The target is the protein with UniProt accession O67189.

Target sequence: METTIFQFQKTFFTKPPKERVFVLHGEEQYLIRTFLSKLKEKYGENYTVLWGDEISEEEFYTALSETSIFGGSKEKAVVIYNFGDFLKKLGRKKKEKERLIKVLRNVKSNYVFIVYDAKLQKQELSSEPLKSVASFGGIVVANRLSKERIKQLVLKKFKEKGINVENDALEYLLQLTGYNLMELKLEVEKLIDYASEKKILTLDEVKRVAFSVSENVNVFEFVDLLLLKDYEKALKVLDSLISFGIHPLQIMKILSSYALKLYTLKRLEEKGEDLNKAMESVGIKNNFLKMKFKSYLKANSKEDLKNLILSLQRIDAFSKLYFQDTVQLLRDFLTSRLEREVVKNTSHGG

Starting nanobody, numbered sequentially along the chain: QLQLVETGGGLVKPGGSLRLSCVVSGFTFSDYEMAWVRQAPGKELEWVSDISSSGDYTYYENSVKGRFTISTDNAKNTLYLQMSSLKPEDTAVYYCARDDFWEGSPFDYWGQGTQVTVSS

In silico complex, binder last:
Amino acid sequence: METTIFQFQKTFFTKPPKERVFVLHGEEQYLIRTFLSKLKEKYGENYTVLWGDEISEEEFYTALSETSIFGGSKEKAVVIYNFGDFLKKLGRKKKEKERLIKVLRNVKSNYVFIVYDAKLQKQELSSEPLKSVASFGGIVVANRLSKERIKQLVLKKFKEKGINVENDALEYLLQLTGYNLMELKLEVEKLIDYASEKKILTLDEVKRVAFSVSENVNVFEFVDLLLLKDYEKALKVLDSLISFGIHPLQIMKILSSYALKLYTLKRLEEKGEDLNKAMESVGIKNNFLKMKFKSYLKANSKEDLKNLILSLQRIDAFSKLYFQDTVQLLRDFLTSRLEREVVKNTSHGG
Amino acid sequence: QLQLVETGGGLVKPGGSLRLSCVVSGFTFSDYEMAWVRQAPGKELEWVSDISSSGDYTYYENSVKGRFTISTDNAKNTLYLQMSSLKPEDTAVYYCARDDFWEGSPFDYWGQGTQVTVSS
Repeated sequence: METTIFQFQKTFFTKPPKERVFVLHGEEQYLIRTFLSKLKEKYGENYTVLWGDEISEEEFYTALSETSIFGGSKEKAVVIYNFGDFLKKLGRKKKEKERLIKVLRNVKSNYVFIVYDAKLQKQELSSEPLKSVASFGGIVVANRLSKERIKQLVLKKFKEKGINVENDALEYLLQLTGYNLMELKLEVEKLIDYASEKKILTLDEVKRVAFSVSENVNVFEFVDLLLLKDYEKALKVLDSLISFGIHPLQIMKILSSYALKLYTLKRLEEKGEDLNKAMESVGIKNNFLKMKFKSYLKANSKEDLKNLILSLQRIDAFSKLYFQDTVQLLRDFLTSRLEREVVKNTSHGG
Repeated sequence: QLQLVETGGGLVKPGGSLRLSCVVSGFTFSDYEMAWVRQAPGKELEWVSDISSSGDYTYYENSVKGRFTISTDNAKNTLYLQMSSLKPEDTAVYYCARDDFWEGSPFDYWGQGTQVTVSS
């Protein structure tokens, strides 16, 4: 079957489908991320993530066919990233591809979600194994929301808080973020906090607050320094952000958003996509942001970005499960990265 | 137990009116944004109207502006959609949904739906 992410979310969480294997792809990665977040919430400890570039063939098939020994087996949600890399490890052998398709077809106890970080082309969807998955499972697309719908979602959020936003201020905010929902969520939340007593937002205020030197610039400055591997300066900026009362969750959200986009861009470059077109496909349309992302891509390998994403996921999990201070976890992460850089430079100088 | 139950659908001639109701239980109705979403046969879900938790902001898809009115009764935990000047293209299953777009998942809870059929 083929469906949209909104239709799929509606049906999956109300009346689970008979199909067990799904491909998630599309330009609106925010919607895929929120779907997966709800999935993780539902399945808890039965939510498993597999990285196709790291997992062995045996581990992959075990994870897909795993069942509980208890008579009332609890289903699991298995989420697979980098499935293309797993396919490369299988190579061109017909027998190995046929085995993969057979295993995917016979998933019975679990749900399997093959997650792509971009919109797949028709050629990719018509190739095995995805062609077979479309037959016995489902293809779920997260298409970009219209600019008008995004504008109305932002307006609704401001109105919900009783805040009147001038039209030119709203248009500036939308154009500045390139209509990117992950970035808009963060900027809108900050603007709401700023305007909580005034209840009015003008163009000058949005220009000041959305890129405020003392607050918003410092969060993007922190992310910039971290992604360019200037961990010493990043630590100093982090301490400044906390002293100004910036919420650690805001920092985590922006950093995670950038890391995921960068990882996606690395994947698209490996597929031979034009970088400018690839950046637009993940919502980076502003020329200044394109320049910054090019710098981040030069500074970070695909492995660097995957390790960053994993580290951010661990920080988020430890903050929630063990009530540990998110700021201290971030600081410890940065200190560890700084120590690695010092070791590298010392061995060169040494 | 969280529930959303739609009622008020039926068969109506073009130009007619219907009022849909959605009774909510299991959460504080006034704390959440609510929406009406519809699905015509063979079509994708189409967002129809939104209302803020305060009731002060309403939004309508262009095809229904001026014909449909969304409202709430917080005392009864009920969402309404007053539909007038109905057209055959309004034929669909109408769902009420809770919208948690910015804090979680868009349209995180749905009712079972109510059928609206507009035909001569």

All structures and outcomes here are computed, and none rests on measurement.

The first mutant combines Ser52→Lys, Phe101→Met, Gly104→Trp and Phe107→His. In the starting nanobody, Ser52 rests against target Glu160, Gly104 grazes target Tyr30 and Thr34, and Phe107 meets target Phe6. Phe101 sits among target Tyr30, Leu145, Leu153 and Leu181, with a backbone hydrogen bond to Tyr30. Under this variant, interaction with the target is predicted to be strongly disfavoured. No reliable bound arrangement emerges, so contacts cannot identify the cause, and the starting design is kept.

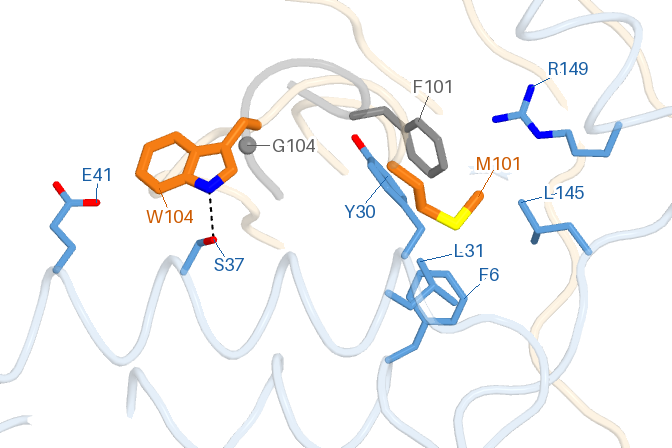
Phe101→Met and Gly104→Trp near target Phe6, Tyr30, Leu31 and Leu145, with old side chains gray, new ones orange and target residues blue. Throughout, dashed lines are the polar contacts of just the one model drawn; the description keeps to bonds found in a majority of the models.

The next mutant carries Glu33→Tyr in CDR1, Ser53→Arg and Tyr57→Thr in CDR2, and Asn62→Asp in the framework. Glu33 forms a salt bridge with target Lys156 but lies near the like charge of target Glu160, to which Ser53 hydrogen-bonds. Tyr57 leans on target Lys156 and Lys159, while Asn62 has no lasting contact. If these substitutions are introduced, the predicted verdict for binding is slight improvement, and all are carried forward. Tyr33 lies against target Lys156 and Glu160, and Arg53 pairs with that glutamate. Better charge matching there may outweigh two apparent costs: Thr57 only brushes target Lys159, and Asp62 approaches the acidic target Glu148.

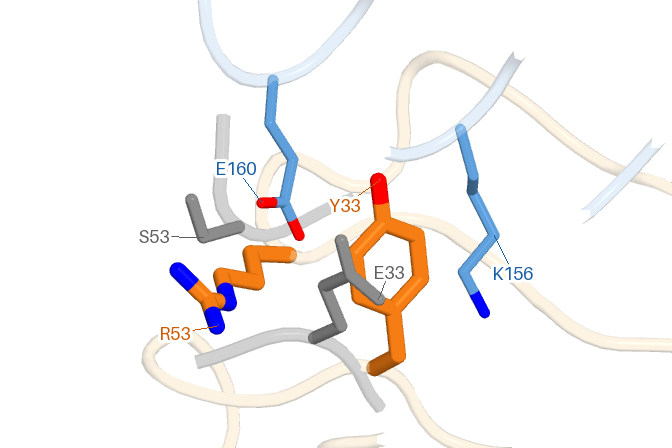
Glu33→Tyr and Ser53→Arg with target Lys156 and Glu160.

Tyr33→His, Phe107→Tyr and Asp108→Gln follow together. Besides the tyrosine at target Lys156 and Glu160, they replace CDR3 residues that touch target Phe6 and Lys38, respectively, and make backbone hydrogen bonds to target Gln9 and Lys38. The combination seems to diminish predicted affinity greatly and is dropped. The nanobody cannot be placed with confidence, which leaves the reason open.

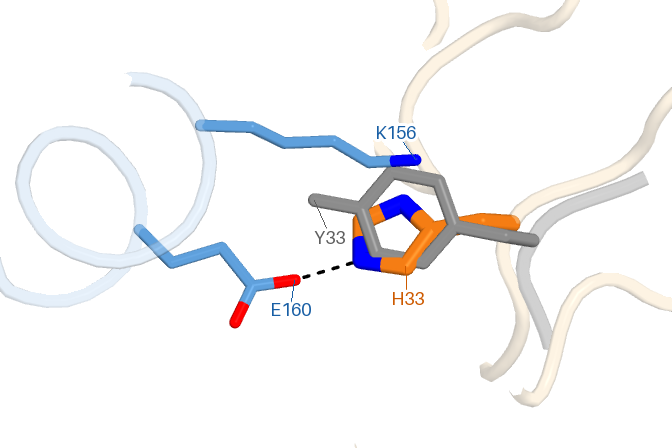
Tyr33→His with target Lys156 and Glu160.

Another mutant joins Tyr33→Leu, Asp50→Tyr, Thr57→Val and Phe101→Val. Asp50, in CDR2, forms salt bridges with target Arg149 and Lys156. Tyr33 and Thr57 face the same target helix, and Phe101 occupies the hydrophobic patch around target Leu153. Under these substitutions, the modelled interface becomes much weaker, and none is retained. No dependable complex is available to inspect, although losing the aspartate's charge or the phenylalanine's bulk could plausibly contribute.

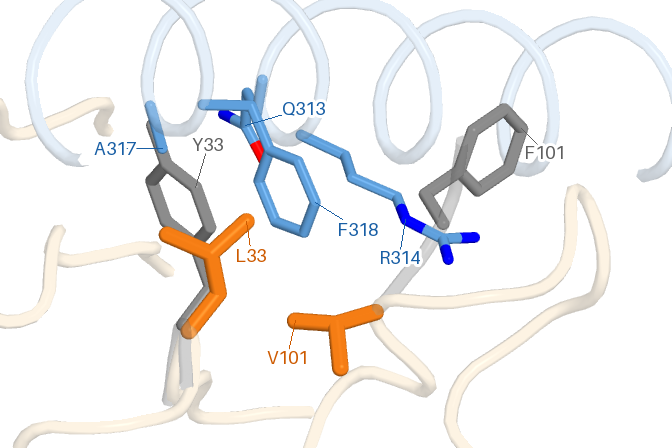
Phe101→Val and Tyr33→Leu, with the previous binder overlaid on the new pose, near target Gln313, Arg314, Ala317 and Phe318.

The reversions Tyr33→Glu and Thr57→Tyr are then combined with Phe101→Leu and Ser105→Thr. Beforehand, Tyr33 touches target Lys156 and Glu160, Thr57 scarcely reaches target Lys159, and Ser105 has no stable partner. Phe101 contacts target Tyr30, Leu31, Leu145, Leu153 and Leu181. In this mutant, interaction with the target is predicted to be favoured, making it the best design so far. Glu33 regains its salt bridge to target Lys156, and Tyr57 again covers target Lys156 and Lys159. These gains may compensate for the smaller Leu101, which gives up target Leu31 and Leu145. Thr105 remains unengaged.

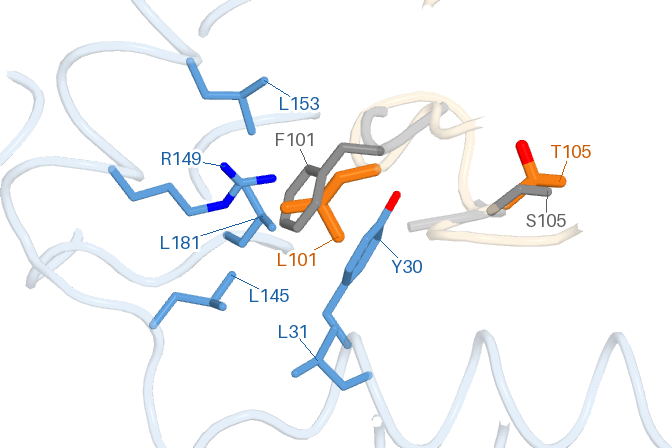
Phe101→Leu and Ser105→Thr with target Tyr30, Leu31, Leu145, Leu153 and Leu181.

Ala35→His in CDR1 and Thr105→Ser in CDR3 alter residues without persistent target contacts. If both are introduced, the computed verdict for binding is severe impairment, so neither is kept. No trustworthy pose results. Because earlier designs accommodate Ser105, suspicion falls on the histidine, which may be too large for the alanine's space.

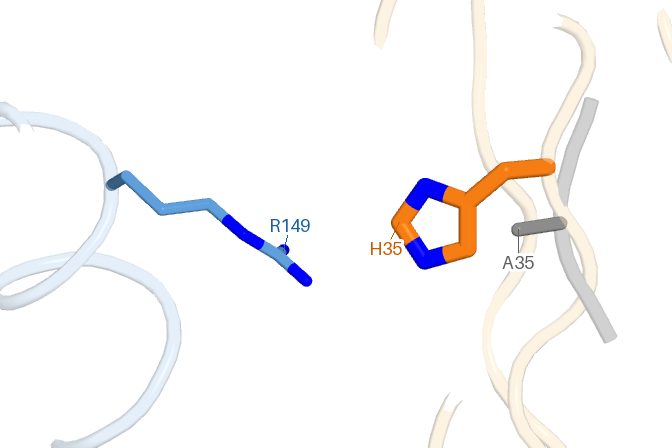
Ala35→His with target Arg149.

Ala35→Ser changes the same noncontacting alanine on its own. It seems to diminish predicted affinity, and alanine stays. Ser35 just reaches target Arg149, while binder Tyr95 loses contact with target Lys10 and binder Phe107 loses its backbone hydrogen bond to target Gln9. Even a little added bulk or polarity here may shift how the nanobody sits.

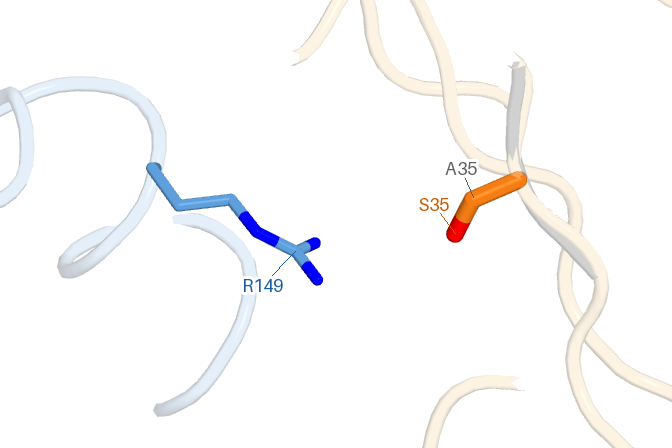
Ala35→Ser near target Arg149, with the previous binder overlaid on the new pose.

Leu101→Met replaces a side chain nestled against target Tyr30, Leu153 and Leu181. Under this substitution, the interface is expected to become weaker, and leucine is retained. Methionine keeps target Leu153 and the backbone bond, and reaches target Phe6, Leu31 and Leu145, but no longer packs against Tyr30 or Leu181. A flexible, unbranched chain probably fits this patch less snugly.

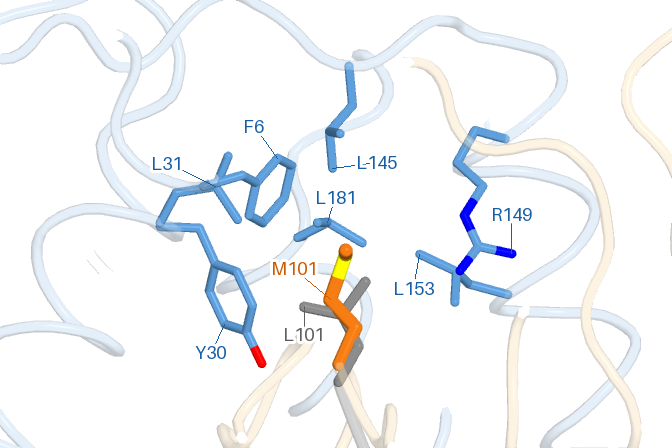
Leu101→Met with target Phe6, Tyr30, Leu31, Leu145, Leu153 and Leu181.

The next mutant brings together Ser52→Arg, Tyr57→Arg, Leu101→Phe, Trp102→Asp and Phe107→Ile. Ser52 now has no steady partner, Tyr57 covers target Lys156 and Lys159, Leu101 sits in the hydrophobic patch, and Phe107 touches target Phe6. Trp102, in CDR3, lies among target Leu153, Val154, Lys157, Lys185 and Val188. Under this variant, interaction is predicted to be heavily disfavoured, and the best design so far stands. With no credible pose, explanations are tentative: aspartate cannot replace tryptophan's broad nonpolar surface, and the arginines may be repelled by the target's lysines.

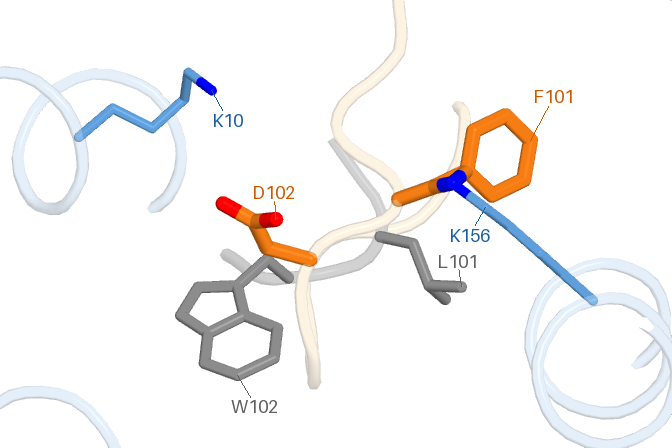
Trp102→Asp and Leu101→Phe near target Lys10 and Lys156, with the previous binder overlaid on the new pose.

Leu101→Phe is then tried with Asp31→Ser, Asp56→Glu, Glu61→Ala and Thr105→Arg. Of the old residues, only Leu101 consistently touches the target, at Tyr30, Leu153 and Leu181. If this set is introduced, the predicted verdict for binding is improvement, and the whole set is carried forward. Phe101 keeps those contacts and extends to target Leu31 and Leu145, while the other new side chains find no steady partner. Elsewhere, binder Tyr60 gains a backbone hydrogen bond to target Gln152, and binder Asp99 loses a salt bridge to target Arg149. Fuller packing by the ring is a likely contributor, but the nanobody also becomes less negative, and the effects cannot be separated.

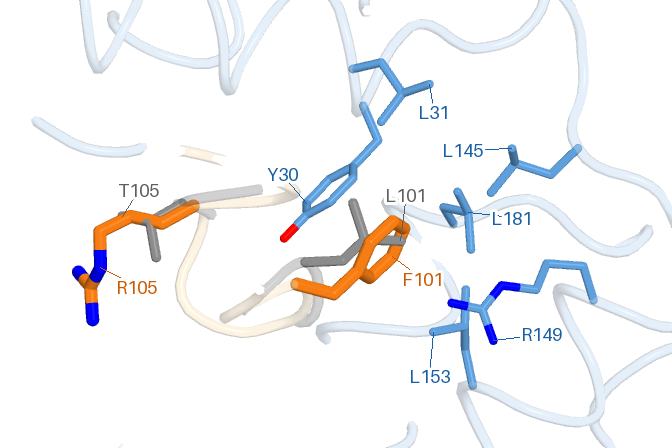
Leu101→Phe and Thr105→Arg with target Tyr30, Leu31, Leu145, Leu153 and Leu181.

Asp108→Glu lengthens a CDR3 residue that makes a backbone hydrogen bond to target Lys38. It seems to diminish computed affinity and is discarded. Glu108 keeps that bond and adds packing and a salt bridge with the lysine, but also approaches target Glu41. Meanwhile, binder Trp102 loses target Leu181, and binder Glu33 no longer packs against target Lys156. Repulsion and loosened packing may cost more than the new ion pair provides.

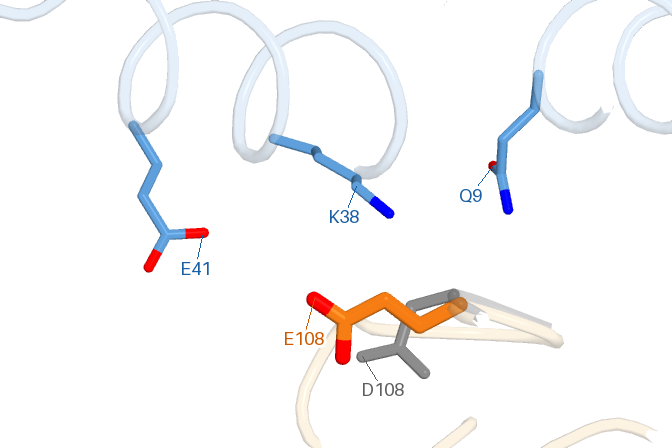
Asp108→Glu with target Gln9, Lys38 and Glu41.

Tyr57→Thr, Asp100→Thr and Arg105→Ile replace a tyrosine resting on target Lys159 and two CDR3 residues without lasting contacts. Under these substitutions, the modelled interface becomes neither appreciably stronger nor weaker, and they are not adopted. Ile105 settles against target Gln9, Phe13 and Lys38, but Thr57 hardly reaches target Lys159, and binder Arg53 loses its salt bridge to target Glu160. The gains and losses may cancel.

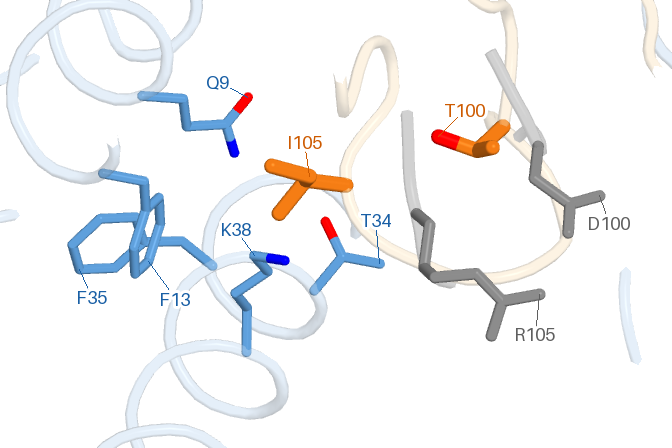
Arg105→Ile and Asp100→Thr with target Gln9, Phe13, Thr34, Phe35 and Lys38.

Asp100→Thr and Arg105→Thr alter the same unengaged CDR3 pair while sparing Tyr57. In this mutant, interaction is predicted to be essentially unaffected, so the best design so far remains. Thr105 contacts target Gln9, Thr34 and Lys38 and hydrogen-bonds to the backbone of Thr34. Such contacts apparently bring little net benefit, perhaps because they replace interactions with water.

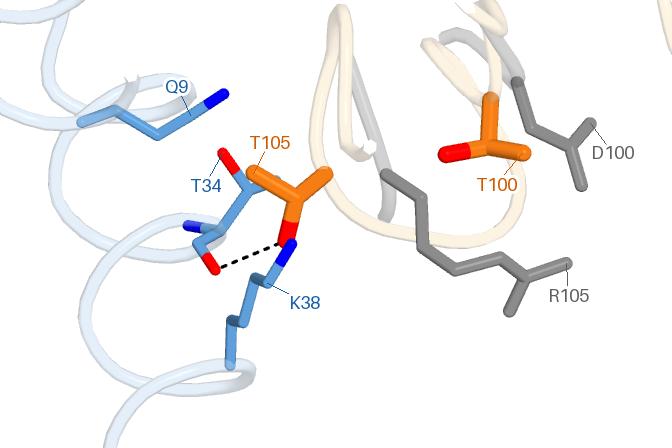
Arg105→Thr and Asp100→Thr with target Gln9, Thr34 and Lys38.

Ser52→Thr adds a methyl group to a CDR2 residue that grazes target Glu160. It seems to leave predicted affinity about intact, and serine is kept. Thr52 meets target Lys156, and binder Arg105 forms a salt bridge with target Glu41. There appears to be room for the methyl group, though the contacts do not explain why no gain follows.

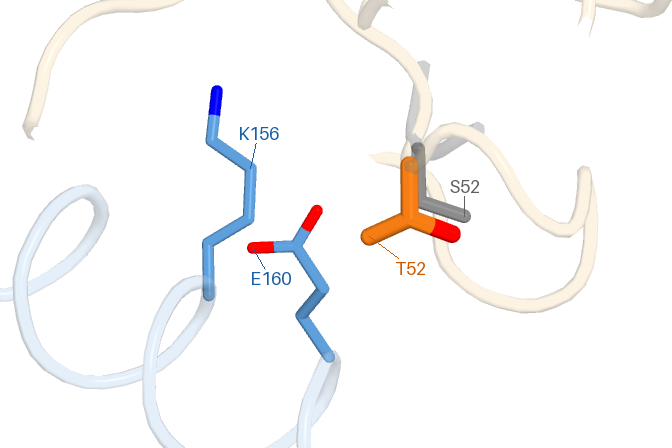
Ser52→Thr with target Lys156 and Glu160.

The best design overall differs from the start by Asp31→Ser, Ser53→Arg, Asp56→Glu, Glu61→Ala, Asn62→Asp and Ser105→Arg. It is predicted to bind far better than the starting nanobody, with moderate confidence in the modelled interface.

Final sequence: QLQLVETGGGLVKPGGSLRLSCVVSGFTFSSYEMAWVRQAPGKELEWVSDISRSGEYTYYADSVKGRFTISTDNAKNTLYLQMSSLKPEDTAVYYCARDDFWEGRPFDYWGQGTQVTVSS

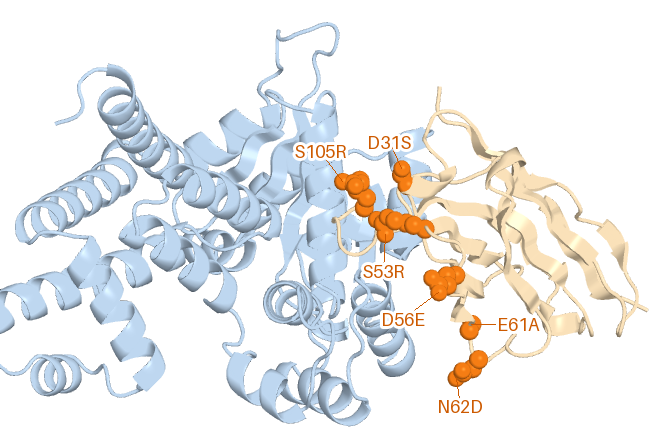
The final complex, with the target pale blue, the binder pale orange and side chains that differ from the start as orange spheres.

The predictions favour a binder with large hydrophobic side chains in CDR3: Phe101 against target Tyr30 and the surrounding leucines, Trp102 between the target helices bearing Leu153 and Leu181, and Pro106 and Phe107 against target Phe6. Leucine is workable at binder position 101, and methionine less so. Framework residues Leu45, Trp47, Tyr95 and Trp110 extend the binder's contact surface.

Around this core, the favoured design matches charges: Glu33 and Asp50 meet target Lys156, Asp50 also meets target Arg149, Glu103 meets target Lys157, and Arg53 meets target Glu160. These roles are inferred from contacts and combined substitutions. Binder position 105 tolerates varied side chains, and position 52 accepts serine or threonine. The predictions argue against enlarging binder Ala35 or lengthening binder Asp108 and, less directly, against replacing its Asp50, Trp102 or Phe107 or putting a long basic residue at position 52.